Design review of an antibody Fv against a DUF1127 protein

The target was a DUF1127 domain-containing protein from Rhodobacteraceae bacterium HTCC2150, and the sequence used may be just one domain of it.

Target sequence: MTYVNLTQTQNGFLANLMDTLSSTFAKIGQDLIKKRMYRITVKELSALSGSELADLGIHRAQIRSIAYEGAYGAE

Starting Fv: VH: QVQLQQPGAELVKPGASVKLSCKASGYSAPFYTFHWVKQRPGRGLEWIGRINHAFGIIAYNEKFKSKATLTVDKPSSTAYMALSSLTSADSAVYYCARLDIPPGSTDMYWGQGTTLTVSS VL: QAVVTQESALTTSPGETVTLTCRSSTGAAVAGNGINWVQEKPDHLFTGLIGGTSYRIPGVPARFSGSLIGDKAALTITGGQTEDEAIYFCALRINGVRVFGGGTKLTVL

Here is the predicted structure of the unmutated complex.
Amino acid sequence: MTYVNLTQTQNGFLANLMDTLSSTFAKIGQDLIKKRMYRITVKELSALSGSELADLGIHRAQIRSIAYEGAYGAE
Amino acid sequence: QVQLQQPGAELVKPGASVKLSCKASGYSAPFYTFHWVKQRPGRGLEWIGRINHAFGIIAYNEKFKSKATLTVDKPSSTAYMALSSLTSADSAVYYCARLDIPPGSTDMYWGQGTTLTVSS
Amino acid sequence: QAVVTQESALTTSPGETVTLTCRSSTGAAVAGNGINWVQEKPDHLFTGLIGGTSYRIPGVPARFSGSLIGDKAALTITGGQTEDEAIYFCALRINGVRVFGGGTKLTVL
Repeated sequence: MTYVNLTQTQNGFLANLMDTLSSTFAKIGQDLIKKRMYRITVKELSALSGSELADLGIHRAQIRSIAYEGAYGAE
Repeated sequence: QVQLQQPGAELVKPGASVKLSCKASGYSAPFYTFHWVKQRPGRGLEWIGRINHAFGIIAYNEKFKSKATLTVDKPSSTAYMALSSLTSADSAVYYCARLDIPPGSTDMYWGQGTTLTVSS
Repeated sequence: QAVVTQESALTTSPGETVTLTCRSSTGAAVAGNGINWVQEKPDHLFTGLIGGTSYRIPGVPARFSGSLIGDKAALTITGGQTEDEAIYFCALRINGVRVFGGGTKLTVL
């Protein structure tokens, strides 16, 4: 076992700081992924013709709502 | 090269239900639909319905709406068709097909079919 | 209920050109991207041939071509071969669903 020169209070403070920074970066990463997925889905569906959308069961007016549910629906 | 795997045969009793599977492998496309088609001797092909792989959006032939239930498991790229309250009229070969939506729209890839026999 | 109409049977000879047609019972113009042509070989093997108006699916021989003729979809086999003897189905998208024709039995003698 290797002891470090840190007291329990210093270890607790550093551990809490590291947990807070890690969870903040993870949340930012998840939000960026969902936003990118939404934007890509809107772009790809918007490039389809009306008949191509019909083959997917989608009307053009539904594109944004379907893309939102695809990216954020598991919130 | 897209491949669709279906079990070759299913034997079930009248009144039971069955769940037929169709697993897609090969080239991955951003959007495609699974189509289900029934074939009986002398009756040609009957379209049952389609399900959107990406979003699970379904359309049924009205003739089959009370008989068939379509689902999809997106992570495994597997489509399912459940057939309920089976009778001898449901004995047929059931094909799945994949229709890709751009690029390469209108490509239709077919499975080998599952022969369903409904027998007492 | 829309019906898709195809010739029930056609006969050709090796080397000859034959054209199969496909139309909606309503007489409406066929949307090019709503067309599929499929070959059924005698052992229940289904192979996609043409998607849309004229897109040949990869691996399909060049003798198969698709087109529009008036209000009909058309499949042309230029220089038909004995192995082209098969049943040919078309499917048309009508009101958001794919409706299959009854199929054309092509005999090559």

The site was mostly helical, combining hydrophobic residues (Leu45, Leu48, Leu56, Ile58, Ile66) with polar and acidic ones (Thr41, Glu44, Ser51, Glu52, Asp55). Binder residues are marked heavy or light and numbered sequentially along each chain; unmarked residues are the target's. None of these binders was made or tested, so all structures and binding effects are computed. Each round mutated the reference, meaning the best design up to that point, and was compared with it.

1. The heavy F55V/light R98M variant was predicted to bind less strongly. Heavy Phe55 had covered Thr41, Leu45, Ile58 and Ile66, and light Arg98 had formed a salt bridge with Asp55. Valine has less reach and methionine no charge, so either could have been responsible. The variant could not be placed reliably, and the starting design remained the reference.

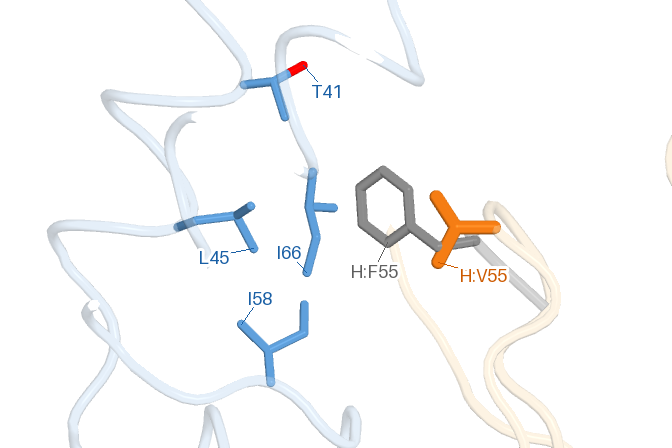
Heavy F55V laid onto the reference pose near Thr41, Leu45, Ile58 and Ile66, with the old side chain gray, the new one orange and target residues blue. Dashes in these pictures mark polar contacts in a single prediction; the discussion ignores those that don't recur across predictions.

2. After heavy N52M/light G32D, the binder was expected to bind tighter. Heavy Asn52 had hydrogen-bonded to the Leu56 backbone, whereas methionine lay against Leu56 and Ile58, plausibly suiting that hydrophobic surface. Neither residue at light 32 held a steady contact, but neighboring light Asn33 gained contacts with Ser51 and Asp55. Heavy Phe55 traded Leu45 and Ile58 for Gly70. The credit could not be divided, and both mutations entered the reference.

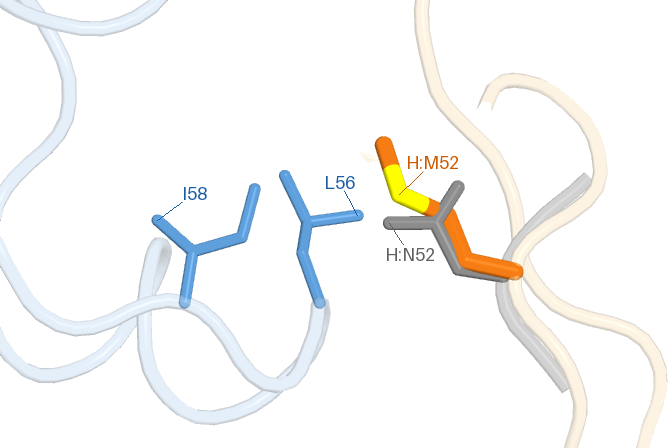
Heavy N52M beside Leu56 and Ile58.

3. Given light R93W, the binder was predicted to bind the target far worse. Light Arg93 had hydrogen-bonded to the backbone and side chain of Ser51 and formed a salt bridge with Asp55. A rigid, neutral indole cannot reproduce that network, which probably explains the loss. No dependable pose emerged, and the arginine stayed.

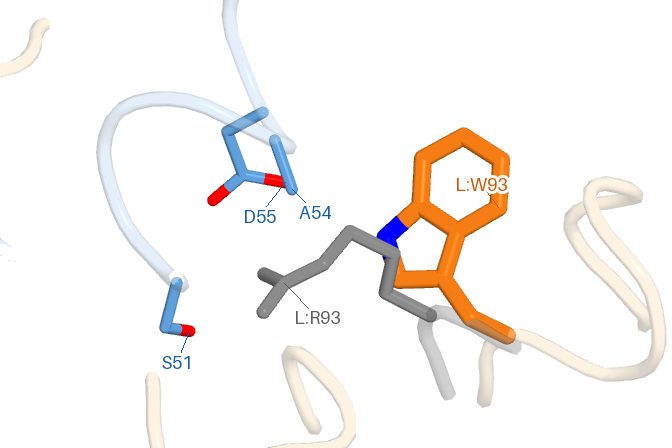
Light R93W laid onto the reference pose near Ser51, Ala54 and Asp55.

4. The heavy L99H variant bound less strongly in the prediction and was set aside. Heavy Leu99 had only grazed Asp55, and the histidine variant's placement was uncertain. So marginal a contact did not explain the result.

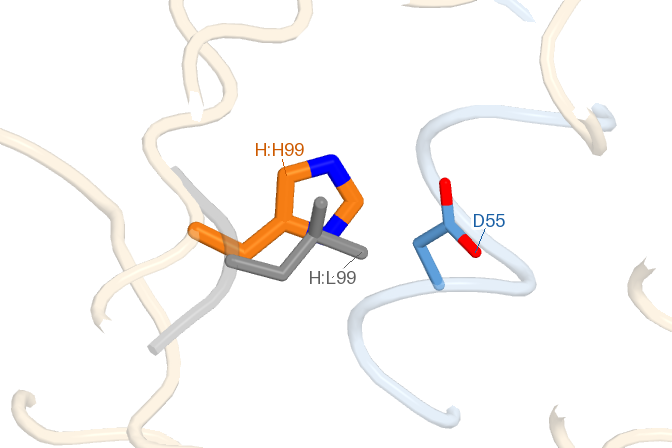
Heavy L99H beside Asp55.

5. After heavy F31Y/light R93I, the binder was expected to bind far more loosely. Heavy Phe31 had rested against Glu44, Leu45 and Leu56, and tyrosine added a hydroxyl to that ring. Isoleucine removed the charge and hydrogen bonding of light Arg93. No clear pose resulted, and neither was kept. Given round 3, losing the arginine may have been enough, leaving the tyrosine's effect unknown.

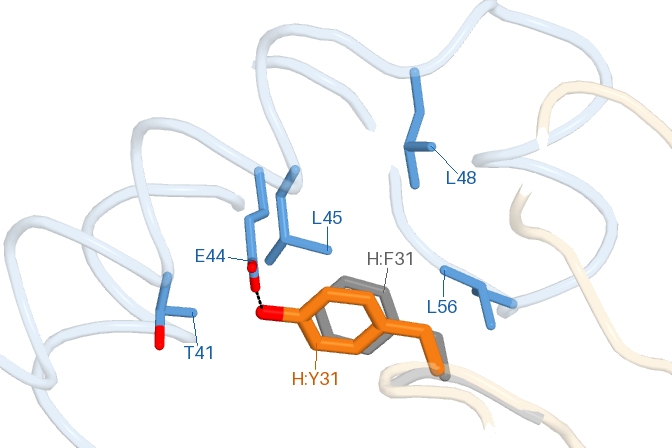
Heavy F31Y near Glu44, Leu45, Leu48 and Leu56.

6. Given heavy M52V, the binder was predicted to bind the target better. Valine kept methionine's contact with Leu56 but no longer reached Ile58. Heavy Phe55 regained Leu45 and Ile58 while leaving Gly70, and heavy Thr33 and heavy Ile57 lost touch with Leu56 and Gly57, respectively. The shorter side chain may have let the ring settle back onto the hydrophobic patch. This design became the reference.

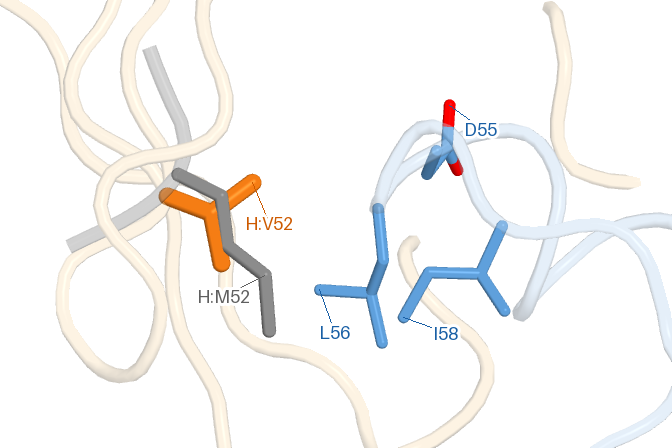
Heavy M52V near Asp55, Leu56 and Ile58.

7. The heavy F31V/V52I variant was modelled as binding far less strongly and was discarded. Heavy Phe31 had by then spanned Glu44, Leu45, Leu48 and Leu56, a surface valine is probably too small to cover. Isoleucine also added bulk where heavy Val52 met Leu56. The pose was unresolved, and the two effects could not be separated.

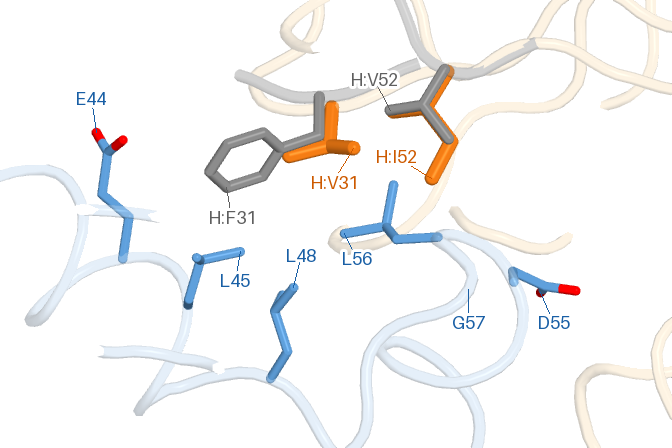
Heavy F31V/V52I laid onto the reference pose near Glu44, Leu45, Leu48 and Leu56.

8. After heavy I57F, the binder was expected to bind more loosely. Heavy Ile57 had touched Ile58, and phenylalanine reached both Ile58 and Ile66, while light Arg93 added contact with Asp55. These gains did not account for the decline, though a second ring may have fitted awkwardly on the patch occupied by heavy Phe55. The isoleucine was retained.

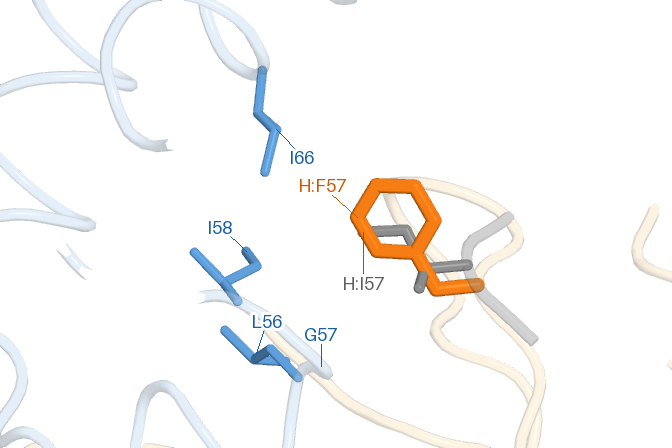
Heavy I57F near Gly57, Ile58 and Ile66.

9. Given heavy F55L/light N33S, the binder was predicted to bind the target worse. Leucine kept only Ile66 of the four residues under heavy Phe55, and serine lost the hydrogen bonds that light Asn33 had made to Ser51. Heavy Phe31 also slipped off Leu48, and heavy Ile57 off Ile58. Both smaller side chains seemed to fall short of their partners, and the reference stood.

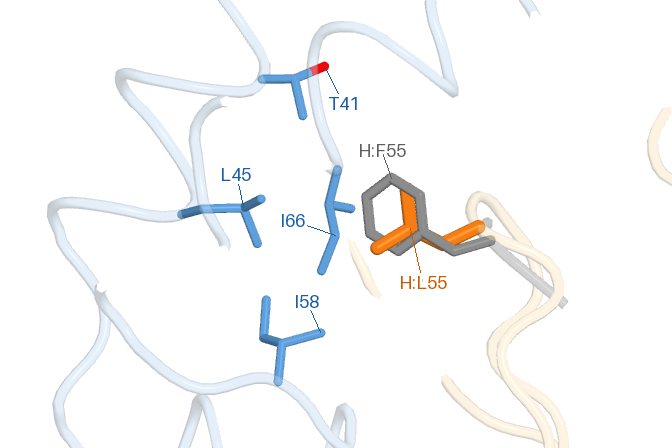
Heavy F55L near Thr41, Leu45, Ile58 and Ile66.

10. The heavy F55H/L99I variant bound far less strongly in the prediction and was not kept. Histidine offered a smaller, more polar ring to the largely hydrophobic patch under heavy Phe55. That seemed the likelier cause, since heavy Leu99 had only brushed Asp55, but neither mutation was isolated and the variant had no trustworthy pose.

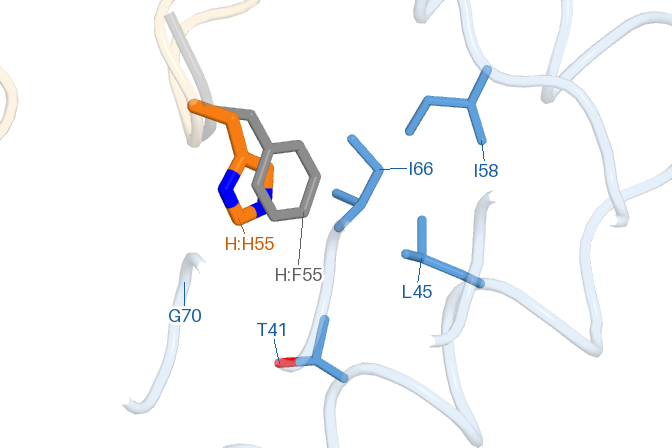
Heavy F55H laid onto the reference pose near Thr41, Leu45, Ile58 and Ile66.

11. After heavy I57Y/light R98K, the binder was expected to bind more loosely. Like phenylalanine before it, tyrosine added Ile66 to the Ile58 contact, and this time heavy Phe55 lost Thr41. Lysine preserved the charge of light Arg98 but not its salt bridge to Asp55, perhaps for lack of the broad guanidinium group. Heavy Arg50 gained a hydrogen bond to the Asp55 backbone, but the pair was dropped.

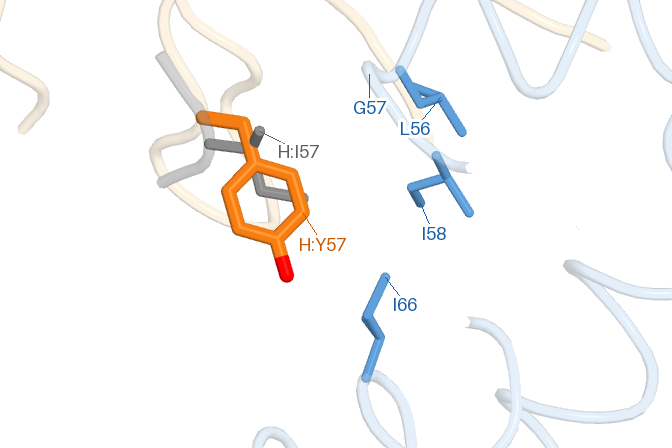
Heavy I57Y near Gly57, Ile58 and Ile66.

12. Given heavy F55H/I57S, the binder was predicted to bind the target far worse. Heavy Phe55 and heavy Ile57 had both touched Ile58, and making both more polar probably left it poorly covered. The complex could not be modelled with confidence, and the reference was unchanged.

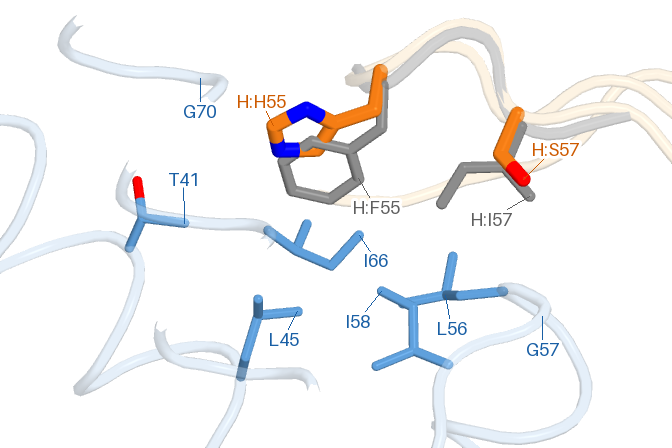
Heavy F55H/I57S laid onto the reference pose near Leu45, Ile58 and Ile66.

13. The heavy F31L/L99V variant was modelled as binding far less strongly, with no settled pose, and was discarded. Leucine is hydrophobic but lacks the flat face that heavy Phe31 had presented to Glu44, Leu45, Leu48 and Leu56. Shortening heavy Leu99, at the fringe of Asp55, could also have contributed.

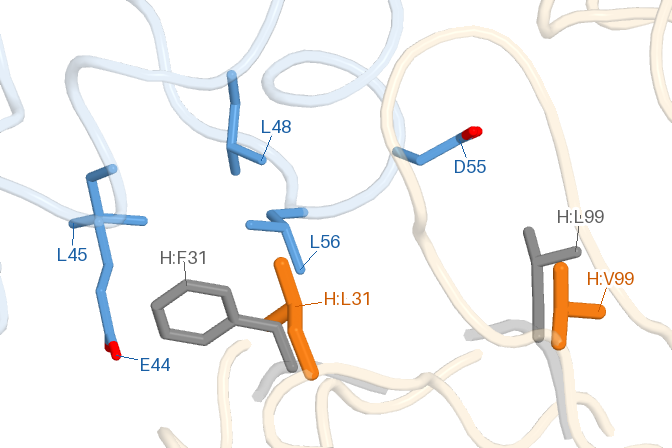
Heavy F31L/L99V laid onto the reference pose near Leu45, Leu48, Asp55 and Leu56.

14. After heavy F55H/I57V, the binder was expected to bind far more loosely. Valine kept the hydrophobic character that heavy Ile57 had offered Ile58, yet the placement was again unclear and the pair was dropped. Large losses with three different partner mutations pointed to the histidine, although it was never tried alone.

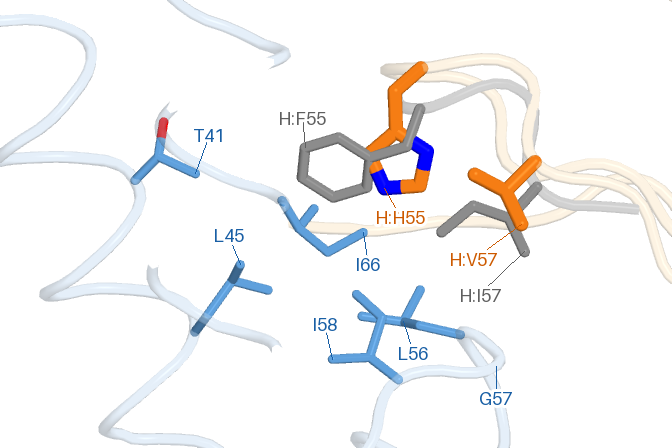
Heavy F55H/I57V laid onto the reference pose near Leu45, Ile58 and Ile66.

15. Given heavy L99F, the binder was predicted to bind the target about as before. Leucine's faint contact with Asp55 gave way to no steady contact at all. That contact was apparently dispensable, so the cost of histidine in round 4 probably arose elsewhere. The reference kept its leucine.

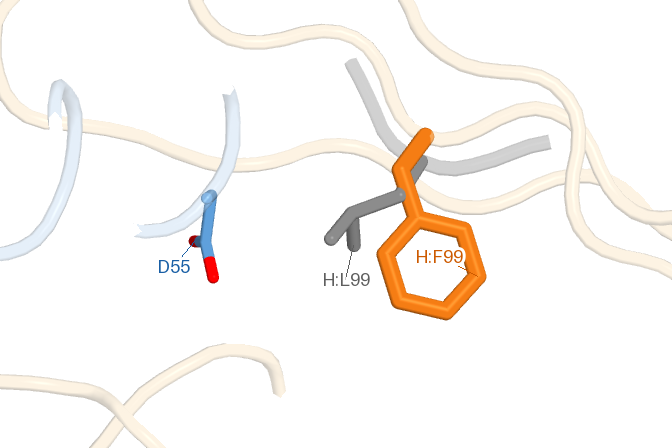
Heavy L99F beside Asp55.

16. The heavy I101V/P102S variant was predicted to bind more strongly. Valine kept the contacts of heavy Ile101 with Leu48, Glu52 and Leu56 but lost Asp55, while serine, like proline, only skimmed Leu48 and Glu52. Heavy Pro103 gained Ala47, whereas heavy Phe31 left Leu48 and light Asn33 left Ser51. A slimmer, more flexible CDR-H3 may have seated better, though the contacts did not settle this. Both mutations joined the reference.

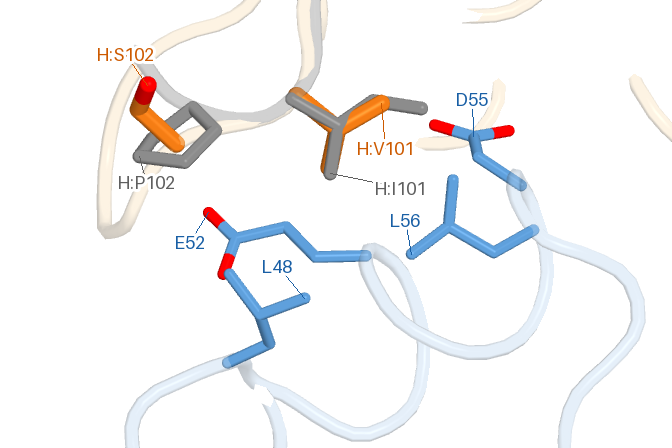
Heavy I101V/P102S near Leu48, Glu52, Asp55 and Leu56.

17. After heavy F31P/light R98H, the binder was expected to bind more loosely. Proline held Leu56 but gave up the contacts of heavy Phe31 with Glu44 and Leu45. Histidine, shorter than arginine and mostly neutral, reduced the light Arg98 salt bridge to a glancing touch on Asp55. Heavy Arg50 and light Arg93 gained contacts there, apparently too little to compensate, and neither mutation was kept.

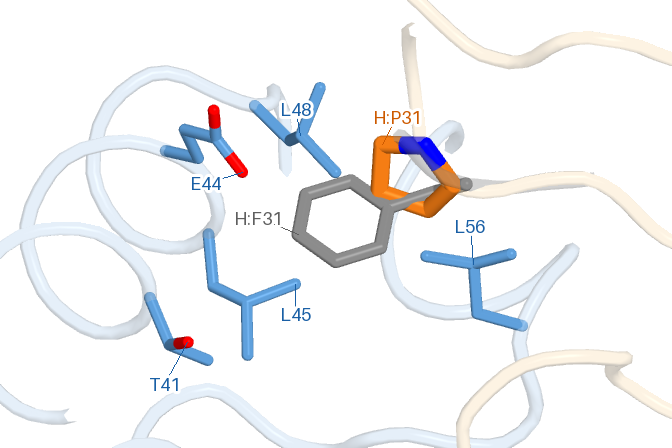
Heavy F31P near Glu44, Leu45 and Leu56.

18. Given heavy P30K/light N33E, the binder was predicted to bind the target much as before. Lysine kept the contact of heavy Pro30 with Glu44 and added a salt bridge, while neither residue at light 33 steadily touched the target. An exposed salt bridge may be worth little, or the glutamate may have offset it. The reference stayed.

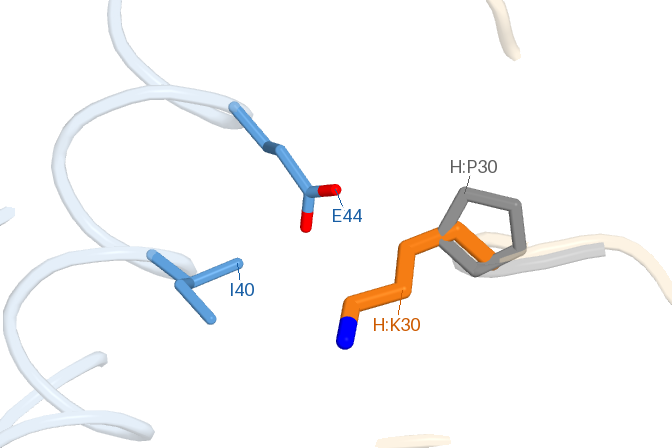
Heavy P30K near Ile40 and Glu44.

The best design came from round 16 and differed from the start by heavy N52V/I101V/P102S and light G32D. It was predicted to bind far better than the starting Fv, with moderate confidence in the modelled interface.

Final Fv: VH: QVQLQQPGAELVKPGASVKLSCKASGYSAPFYTFHWVKQRPGRGLEWIGRIVHAFGIIAYNEKFKSKATLTVDKPSSTAYMALSSLTSADSAVYYCARLDVSPGSTDMYWGQGTTLTVSS VL: QAVVTQESALTTSPGETVTLTCRSSTGAAVADNGINWVQEKPDHLFTGLIGGTSYRIPGVPARFSGSLIGDKAALTITGGQTEDEAIYFCALRINGVRVFGGGTKLTVL

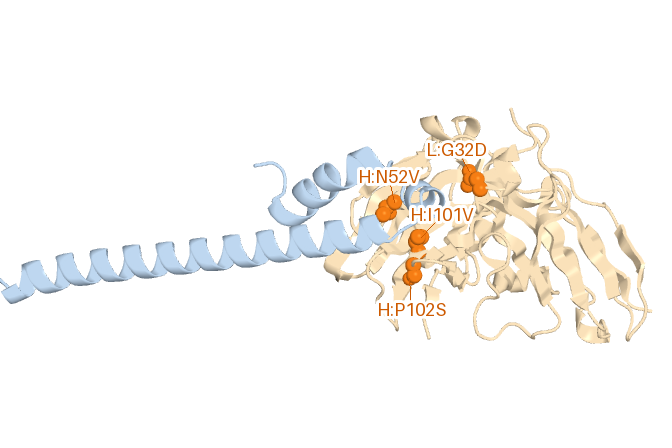
The whole final complex, with the target pale blue, the binder pale orange and side chains that differ from the start as orange spheres.

On the hydrophobic surface, the predictions favored phenylalanine at heavy 31, over Glu44, Leu45 and Leu56, and at heavy 55, over Thr41, Leu45, Ile58 and Ile66. Every variant that replaced either ring fared worse, though each carried a second mutation. Around the rings they favored compact aliphatic side chains: valine at heavy 52 against Leu56, isoleucine at heavy 57 against Ile58, and valine at heavy 101 against Leu48, Glu52 and Leu56, this last tried only with serine at heavy 102.

On the polar side, they favored arginine at light 93, engaging Ser51 and Asp55, and, on less direct evidence, at light 98, also paired with Asp55. Backbone hydrogen bonds from light Asp32 to Ser51 and from heavy Gly104 to Glu52 supported the final model. The predictions argued against removing either arginine, shrinking either ring, putting histidine at heavy 55 or 99, and placing an aromatic residue at heavy 57, where reaching more of the target brought no benefit.